Researcher: This site on a dihydrodipicolinate synthase family protein mixes charged side chains with small hydrophobic patches, mostly on helices. How can a nanobody satisfy both?

The target is MVIQDVEFAQVPPAMVAELASECAEIVACKMETPPTAPRIAATFDAVQGNIEVLGGGGATFLMEELGRGSTGTMPFSSTPVEFAQVFKLYRSGETDAAVEHFNERIAPLCHLVSQSPAIAVEFHKQILVKRDLIASSSVRQPAAQIDSHTQRDIDKLLERVIV

The starting nanobody is QVQLQESGGGLVQAGGSLRLSCKASGITFNNIELTWYRQAPGKERELVALIYNERYKVTVDSVKGRFTISRDNVQNTVYLEMNNLKPEDTAVYYCNADNYYRGIDYWGQGTQVTVSS

Backbone model:
């Protein structure tokens, strides 16, 4: 069981620790109330290693969250490789390489997908097509909702990130 | 079934070179991340290098500039070119293949590298 803390249904760090001490089935928490990095730090201190502390927020602040005791995030389904590489590097003590990888390969994705759900869905579909995980015909119907400037931005990221 | 077989290990003097190979059967390398790990006696297994493709590869700081990872998708083989070897590089080297989209990974049995002073 995972405790989920979100801005509209908050579970404060002290309450997370209390629930975790009372219920052995609780093995992790996901701390998504902004600002997430201080909230993760407070939760990490409160739980005293009893449960895992995970970040959220669309991975935008993953590196700050990892530095404060987060053990991971829920990655985009189209880019599990990129997130796994950050985690491997960070856990191995290669912190500078993990930060560099995140800034080059993940942060620009977070920026693009934050603009709208339609852009996020379209971009993730085009990643899956480029990696031969779905057919190109699946992309064309949603792409009619994306203007030419946005499509050029998507094309640049695909070339840089997914190649 | 999927099998990974490491080779190219052995005994070498400090400053020498070795090339490790890991050949896969039963799998193609499409959307597969290939990783070299090593484990010295009494130590935890540690990351050495990883490659997803030529644009996504990393070598850890302790071996940077001395080790190079590469892959050959036609021969289904990943390589670790090890130069200027040091006694602290002595370990069993393991090949790992990860398919993060399917949530499956595979491990080789390892190859011993021994660097004498």
């Amino acid at each position: 069981m995972v405790i989920q803390d979100v801005e509209f249904a908050q579970v404060p760090p002290a309450m997370v620790a209390e629930l975790a001490s009372e219920c052995a089935e609780i093995v992790a928490c996901k701390m998504e109330t902004p600002p997430t990095a201080p909230r993760i730090a407070a939760t990490f201190d409160a739980v005293q290693g009893n449960i895992e502390v995970l970040g959220g927020g669309g991975a935008t602040f993953l590196m700050e969250e990892l530095g404060r005791g987060s053990t991971g995030t829920m990655p985009f389904s189209s880019t599990p490789v990129e997130f796994a590489q950050v985690f491997k590097l960070y856990r191995s003590g290669e912190t500078d390489a993990a930060v560099e990888h995140f800034n080059e390969r993940i942060a620009p994705l977070c920026h693009l997908v934050s603009q709208s759900p339609a852009i996020a869905v379209e971009f993730h579909k085009q990643i899956l097509v480029k990696r031969d995980l779905i057919a190109s015909s699946s992309v064309r119907q949603p792409a009619a909702q994306i203007d030419s400037h946005t499509q050029r931005d998507i094309d640049k990221l695909l070339e840089r990130v997914i190649v | 079934q999927v099998q990974l077989q490491e080779s190219g290990g052995g005994l070498v003097q400090a400053g020498g070179s070795l090339r490790l190979s890991c050949k896969a059967s039963g799998i193609t390398f499409n959307n597969i991340e290939l990783t070299w790990y090593r484990q010295a006696p009494g130590k935890e297994r540690e990351l050495v290098a990883l490659i997803y493709n030529e644009r996504y590869k990393v070598t850890v700081d302790s071996v940077k500039g001395r080790f190079t990872i590469s892959r050959d998708n036609v021969q289904n083989t990943v390589y670790l070119e090890m130069n200027n070897l040091k006694p602290e590089d002595t370990a069993v080297y393991y090949c790992n293949a990860d398919n993060y989209y399917r949530g499956i990974d595979y491990w080789g049995q390892g190859t011993q590298v021994t660097v004498s002073s």

Modeller: All the structures and outcomes here are computed predictions, not measurements. Numbering is sequential along each chain, not an antibody scheme. Mutated residues are the nanobody's, and their contact partners are the target's.

Researcher: The first candidate has Asn31Asp in CDR1, with Tyr100Lys and Tyr101Glu in CDR3. Asn31 hydrogen-bonds to Arg131's backbone. Tyr100 covers Pro80, Val81 and Ala84 and bonds to Lys88. Tyr101 bonds to Ser78 and Arg131 and touches Pro80 and Leu133.

Modeller: It is expected to be a far weaker binder, with no reliable pose. Replacing both rings with charges may strip hydrophobic cover, but the mutations are not separated.

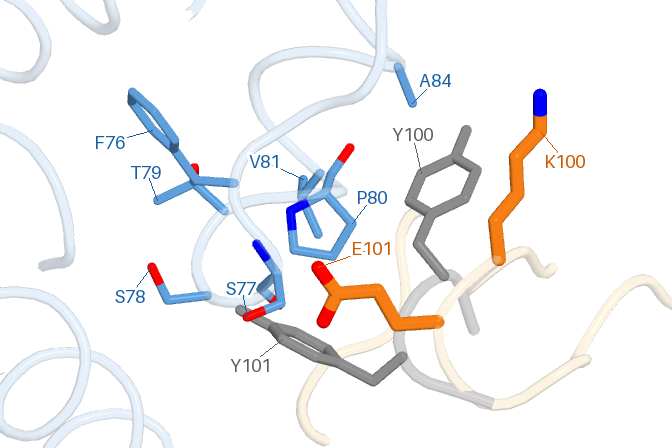
Tyr100Lys and Tyr101Glu overlaid on the earlier pose near target Ser78, Pro80 and Val81, with old side chains gray, new ones orange and target residues blue. Throughout, dashed lines are the polar contacts of just the one model drawn; the text counts only contacts that most of the models share.

Researcher: What about Tyr52Lys in CDR2, where the ring rests against Val81 and Arg131?

Modeller: It underperforms badly in silico and has no convincing placement. Lysine probably loses the ring's packing while bringing positive charge near Arg131.

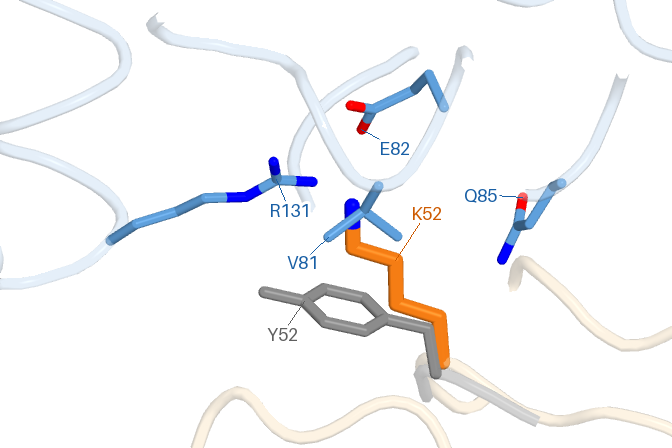
Tyr52Lys overlaid on the earlier pose beside target Val81 and Arg131.

Researcher: And Tyr56Asn in CDR2? The tyrosine bonds to Glu82 and Val161's backbone and contacts His101 and Arg105.

Modeller: That is superior by the score and becomes the baseline. Asn56 bonds to Gln85 and His101 and touches Arg105, though binder residues 53 and 55 lose contact with Val163. A compact amide may fit these polar surroundings better.

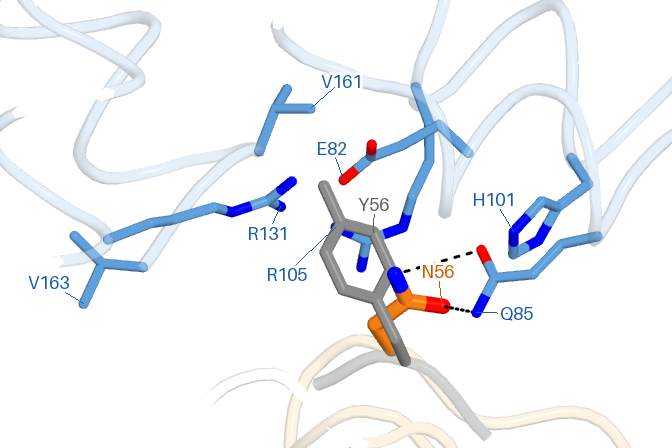
Tyr56Asn among target Glu82, Gln85, His101 and Arg105.

Researcher: Next come Asn30Arg and Glu33Leu in CDR1, with Asn53Thr in CDR2. Asn30 grazes Arg131 and Asp132, and Asn53 grazes Ile162 and Val163. Glu33 bonds to Gln85 and forms a salt bridge with Lys88.

Modeller: The set is computed to be favorable, and all three carry forward. Arg30 pairs with Asp132 and bonds to Lys130's backbone. Leu33 lies against Val81, Gln85 and Lys88, and Thr53 against Val163. Binder Tyr37 replaces Tyr100 in bonding to Lys88, while binder Asn56 trades His101 and Arg105 for Val163. Both charge pairing and nonpolar packing could contribute.

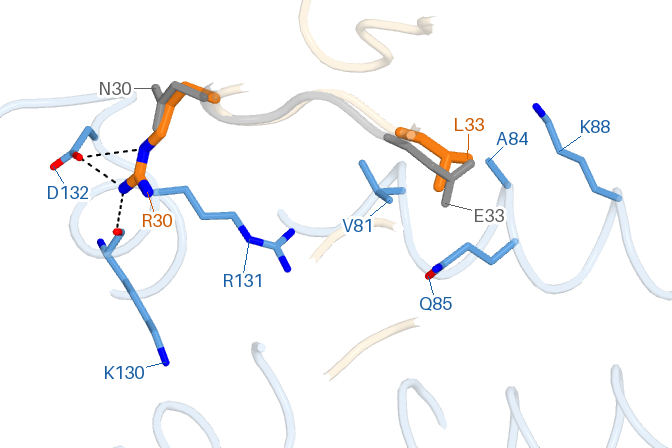
Asn30Arg and Glu33Leu with target Val81, Lys88, Lys130 and Asp132.

Researcher: Tyr101Phe removes the hydroxyl from a residue bonded to Ser78's backbone and Arg131. What follows?

Modeller: A weaker binder is expected. Phe101 keeps Pro80 and Leu133 but loses those bonds, and binder Arg30 and Asn31 lose their backbone bonds too. The hydroxyl seems to steady this whole edge.

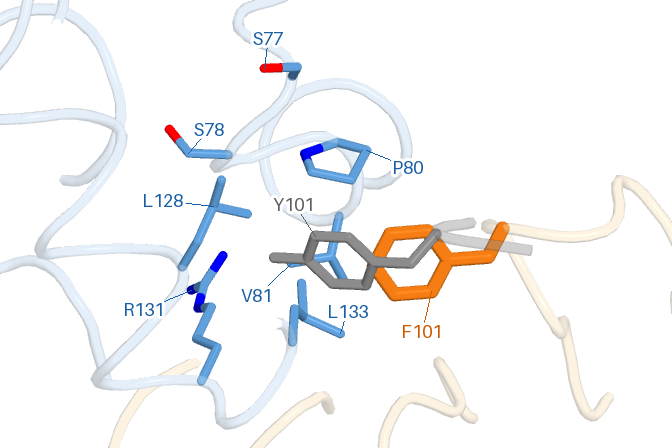
Tyr101Phe near target Ser78, Pro80, Arg131 and Leu133.

Researcher: How about Asn31Thr, Tyr52Phe and Asn56His? Asn31 bonds to Arg131, Tyr52 touches Val81 and Arg131, and Asn56 bonds to Gln85 and Val163.

Modeller: Together they are markedly inferior by the score. Phe52 keeps its contacts, but Thr31 loses the backbone bond and His56 swaps Val163 for Arg105. Those lost bonds are plausible causes, though neither is isolated.

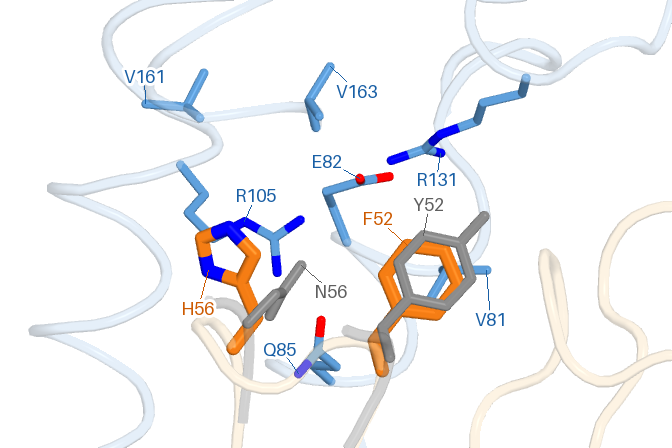
Tyr52Phe and Asn56His with target Val81, Gln85, Arg105 and Arg131.

Researcher: Consider Leu33Ala, Asn56Asp and Tyr101Pro. Leu33 covers Val81, Gln85 and Lys88, Asn56 holds Gln85 and Val163, and Tyr101 spans Ser78 to Leu133.

Modeller: This is computed to be strongly unfavorable. Ala33 hardly reaches the target and Pro101 has no stable contact. Asp56 gains a salt bridge with Arg105 but sits near the like-charged Glu82. The lost packing probably outweighs the new pairing.

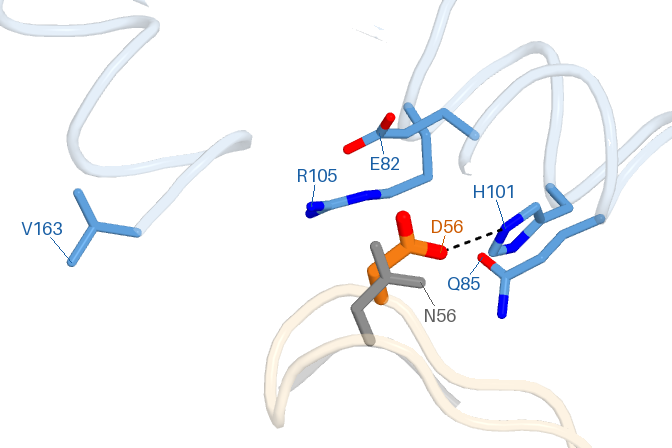
Asn56Asp between target Glu82, His101 and Arg105.

Researcher: Val58 in CDR2 touches Leu89 and His101. What does Val58Tyr do?

Modeller: It is level with the baseline by the score and is not kept. Tyr58 retains Leu89 and exchanges His101 for Ala97, suggesting room for a ring but no benefit.

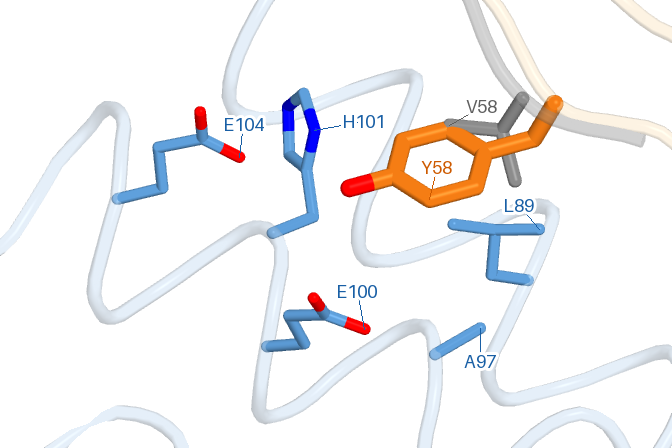
Val58Tyr near target Leu89, Ala97 and His101.

Researcher: And Leu33Met, Leu50Phe and Val58Glu? Both leucines contact Gln85 and Lys88, Leu33 also meets Val81, and Val58 meets Leu89 and His101.

Modeller: Predicted binding is about the same, so the baseline stays. Met33 loses Val81, Phe50 exchanges Lys88 for Leu89 and His101, and Glu58 keeps Leu89. Gains and losses may cancel.

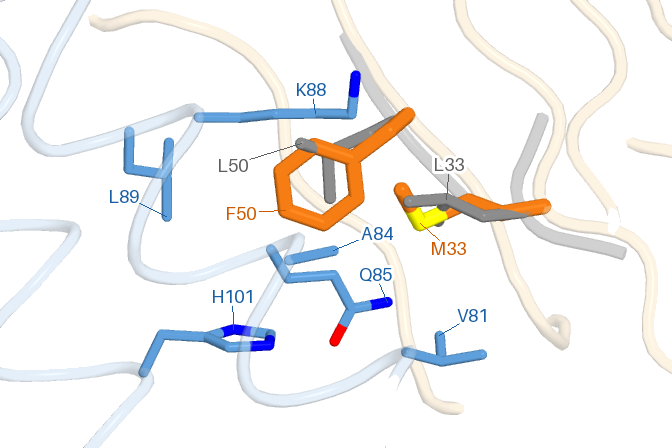
Leu33Met and Leu50Phe along target Gln85, Lys88 and Leu89.

Researcher: Now take Asn31Gln, Asn56Tyr and Tyr100Ile. The asparagines bond to Arg131, Gln85 and Val163, while Tyr100 covers Pro80, Val81 and Ala84.

Modeller: The candidate underperforms severely in silico, without a dependable pose. Restoring Tyr56 reverses an earlier gain, but the other mutations may share responsibility.

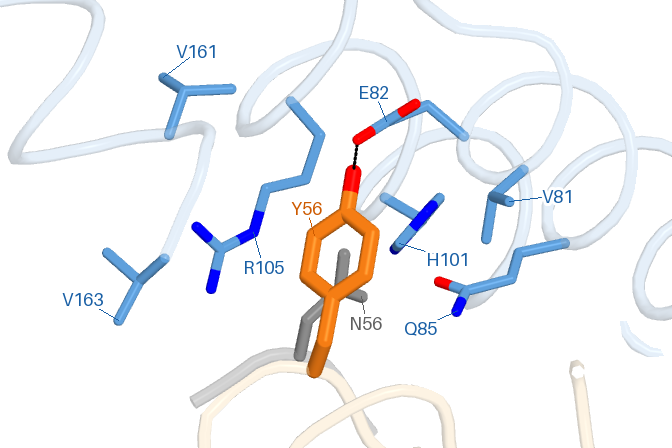
Asn56Tyr overlaid among target Glu82, Gln85, His101 and Arg105.

Researcher: What of Arg55Gln in CDR2? Arg55 touches Val163 and bonds to Glu159's backbone, and its own backbone bonds to Arg105.

Modeller: The mutation is computed to be neutral and is not adopted. Gln55 loses only the Glu159 bond, so the charge appears dispensable.

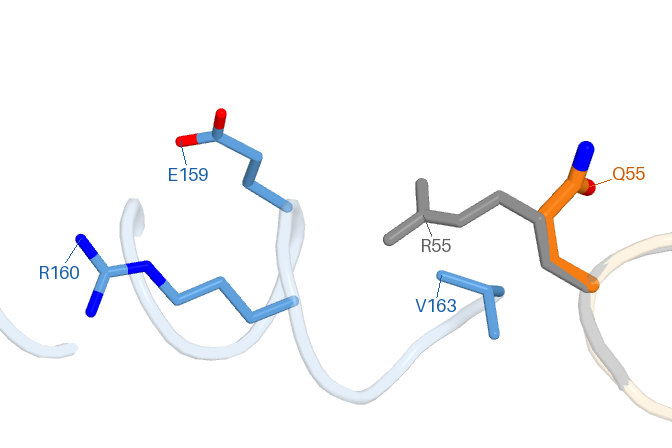
Arg55Gln near target Glu159, Arg160 and Val163.

Researcher: Thr53Ser removes a methyl from the residue against Val163. Does that matter?

Modeller: In silico it performs about equally, and Thr53 stays. Ser53 only brushes Val163, but binder Tyr52 picks up that contact, perhaps compensating.

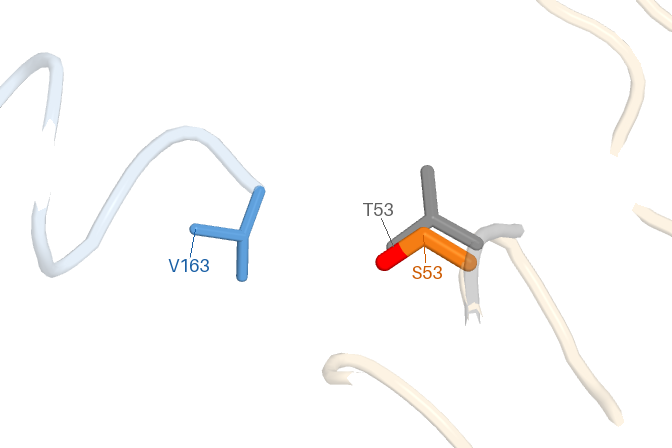
Thr53Ser beside target Val163.

Researcher: In CDR1, take Thr28Ile, Asn31Leu and Leu33Val. Thr28 has no stable contact, Asn31 bonds to Arg131, and Leu33 spans Val81, Gln85 and Lys88.

Modeller: The combination is inferior by the score. Ile28 remains unengaged, Leu31 cannot make the side-chain bond, and Val33 reaches only Val81. Binder Arg30 also loses Lys130 and Arg131, so the loop probably sits less snugly.

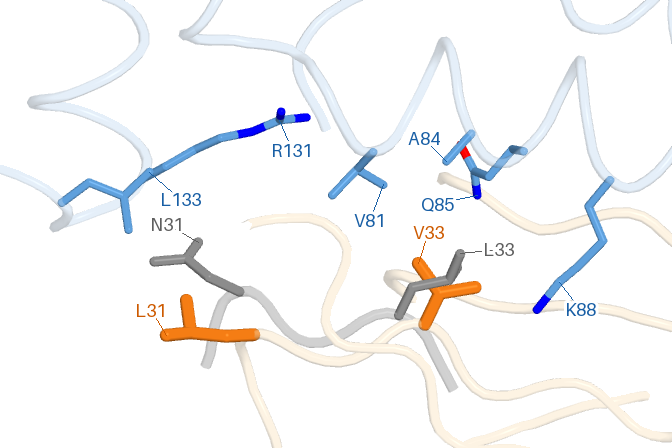
Asn31Leu and Leu33Val with target Val81, Lys88, Arg131 and Leu133.

Researcher: And Leu33Arg alone, at that position against Val81, Gln85 and Lys88?

Modeller: It is expected to be a much weaker binder, and no trustworthy pose emerges. A long, positive side chain likely crowds the spot and repels Lys88.

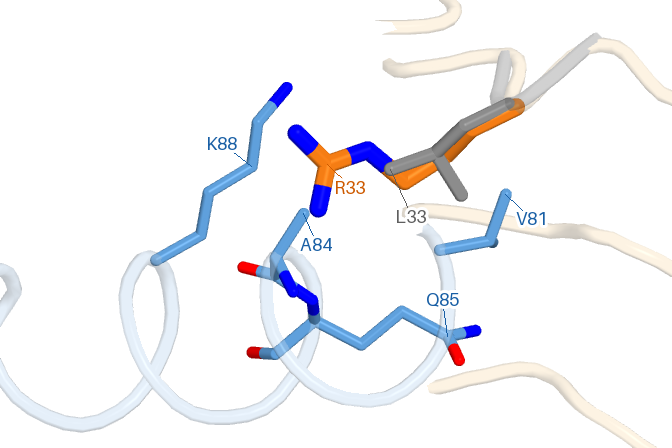
Leu33Arg overlaid on the earlier pose beside target Val81, Gln85 and Lys88.

Researcher: What about Tyr100Lys by itself, replacing the ring over Pro80, Val81 and Ala84?

Modeller: It roughly ties by the score, leaving the baseline unchanged. Lys100 touches the same residues, presumably through its carbon chain. That points toward Asn31Asp or Tyr101Glu in the first candidate's decline, although the background differs.

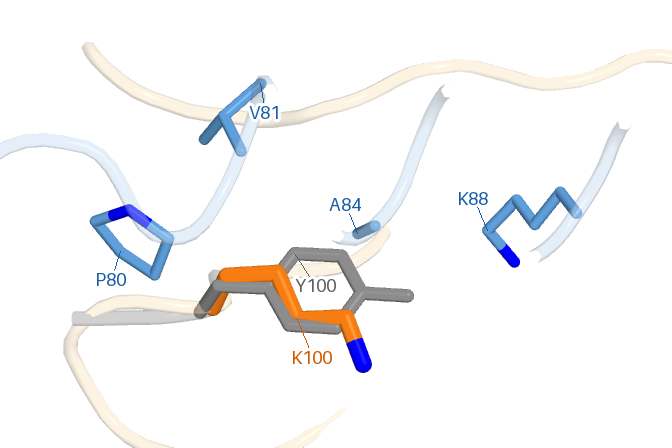
Tyr100Lys over target Pro80, Val81 and Ala84.

Researcher: Consider Tyr52His, Thr53Arg and, in CDR3, Asn96Lys. Tyr52 meets Val81 and Arg131, Thr53 meets Val163, and Asn96 skims Lys88.

Modeller: They are computed to be highly unfavorable, with no credible pose. Added positive charge near Lys88 or reduced packing at position 52 could be responsible, but no contacts are available to tell.

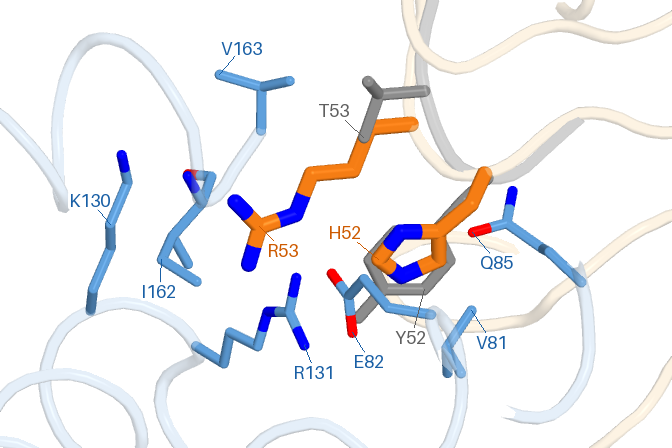
Tyr52His and Thr53Arg overlaid on the earlier pose near target Val81, Arg131 and Val163.

Researcher: Which design comes out best overall?

Modeller: The one carrying Asn30Arg, Glu33Leu, Asn53Thr and Tyr56Asn. It far outperforms the start in silico, with moderate confidence in the predicted interface.

Its sequence is QVQLQESGGGLVQAGGSLRLSCKASGITFRNILLTWYRQAPGKERELVALIYTERNKVTVDSVKGRFTISRDNVQNTVYLEMNNLKPEDTAVYYCNADNYYRGIDYWGQGTQVTVSS

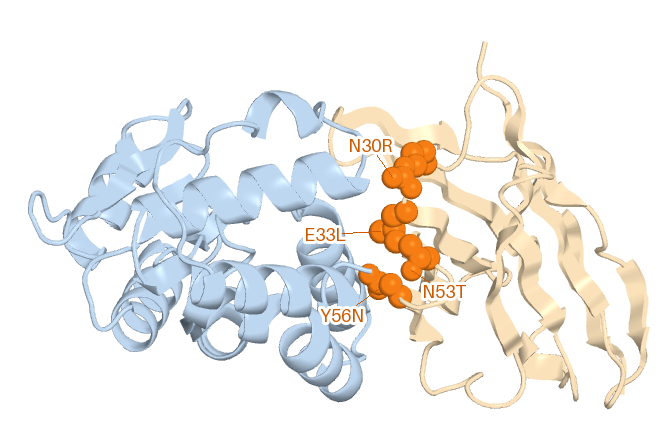
The final complex, with the target pale blue, the nanobody pale orange and the mutated side chains as orange spheres.

Researcher: What does this target want from a binder?

Modeller: The predictions favor binder Tyr101 with its hydroxyl bonding at target Ser78 and Arg131, a ring at 52 against target Val81 and Arg131, and a small neutral amide at 56 near target Gln85. With less certainty, because these changed only in groups, they favor binder Arg30 opposite target Asp132, Asn31 on the target's Arg131 backbone, and a medium-sized hydrophobic residue at 33. Binder positions 53, 55, 58 and 100 tolerate the single substitutions tried. The predictions argue against positive charge at 33 or 52, close to target Lys88 and Arg131, and against combinations that shrink residue 33 while removing nearby hydrogen bonds.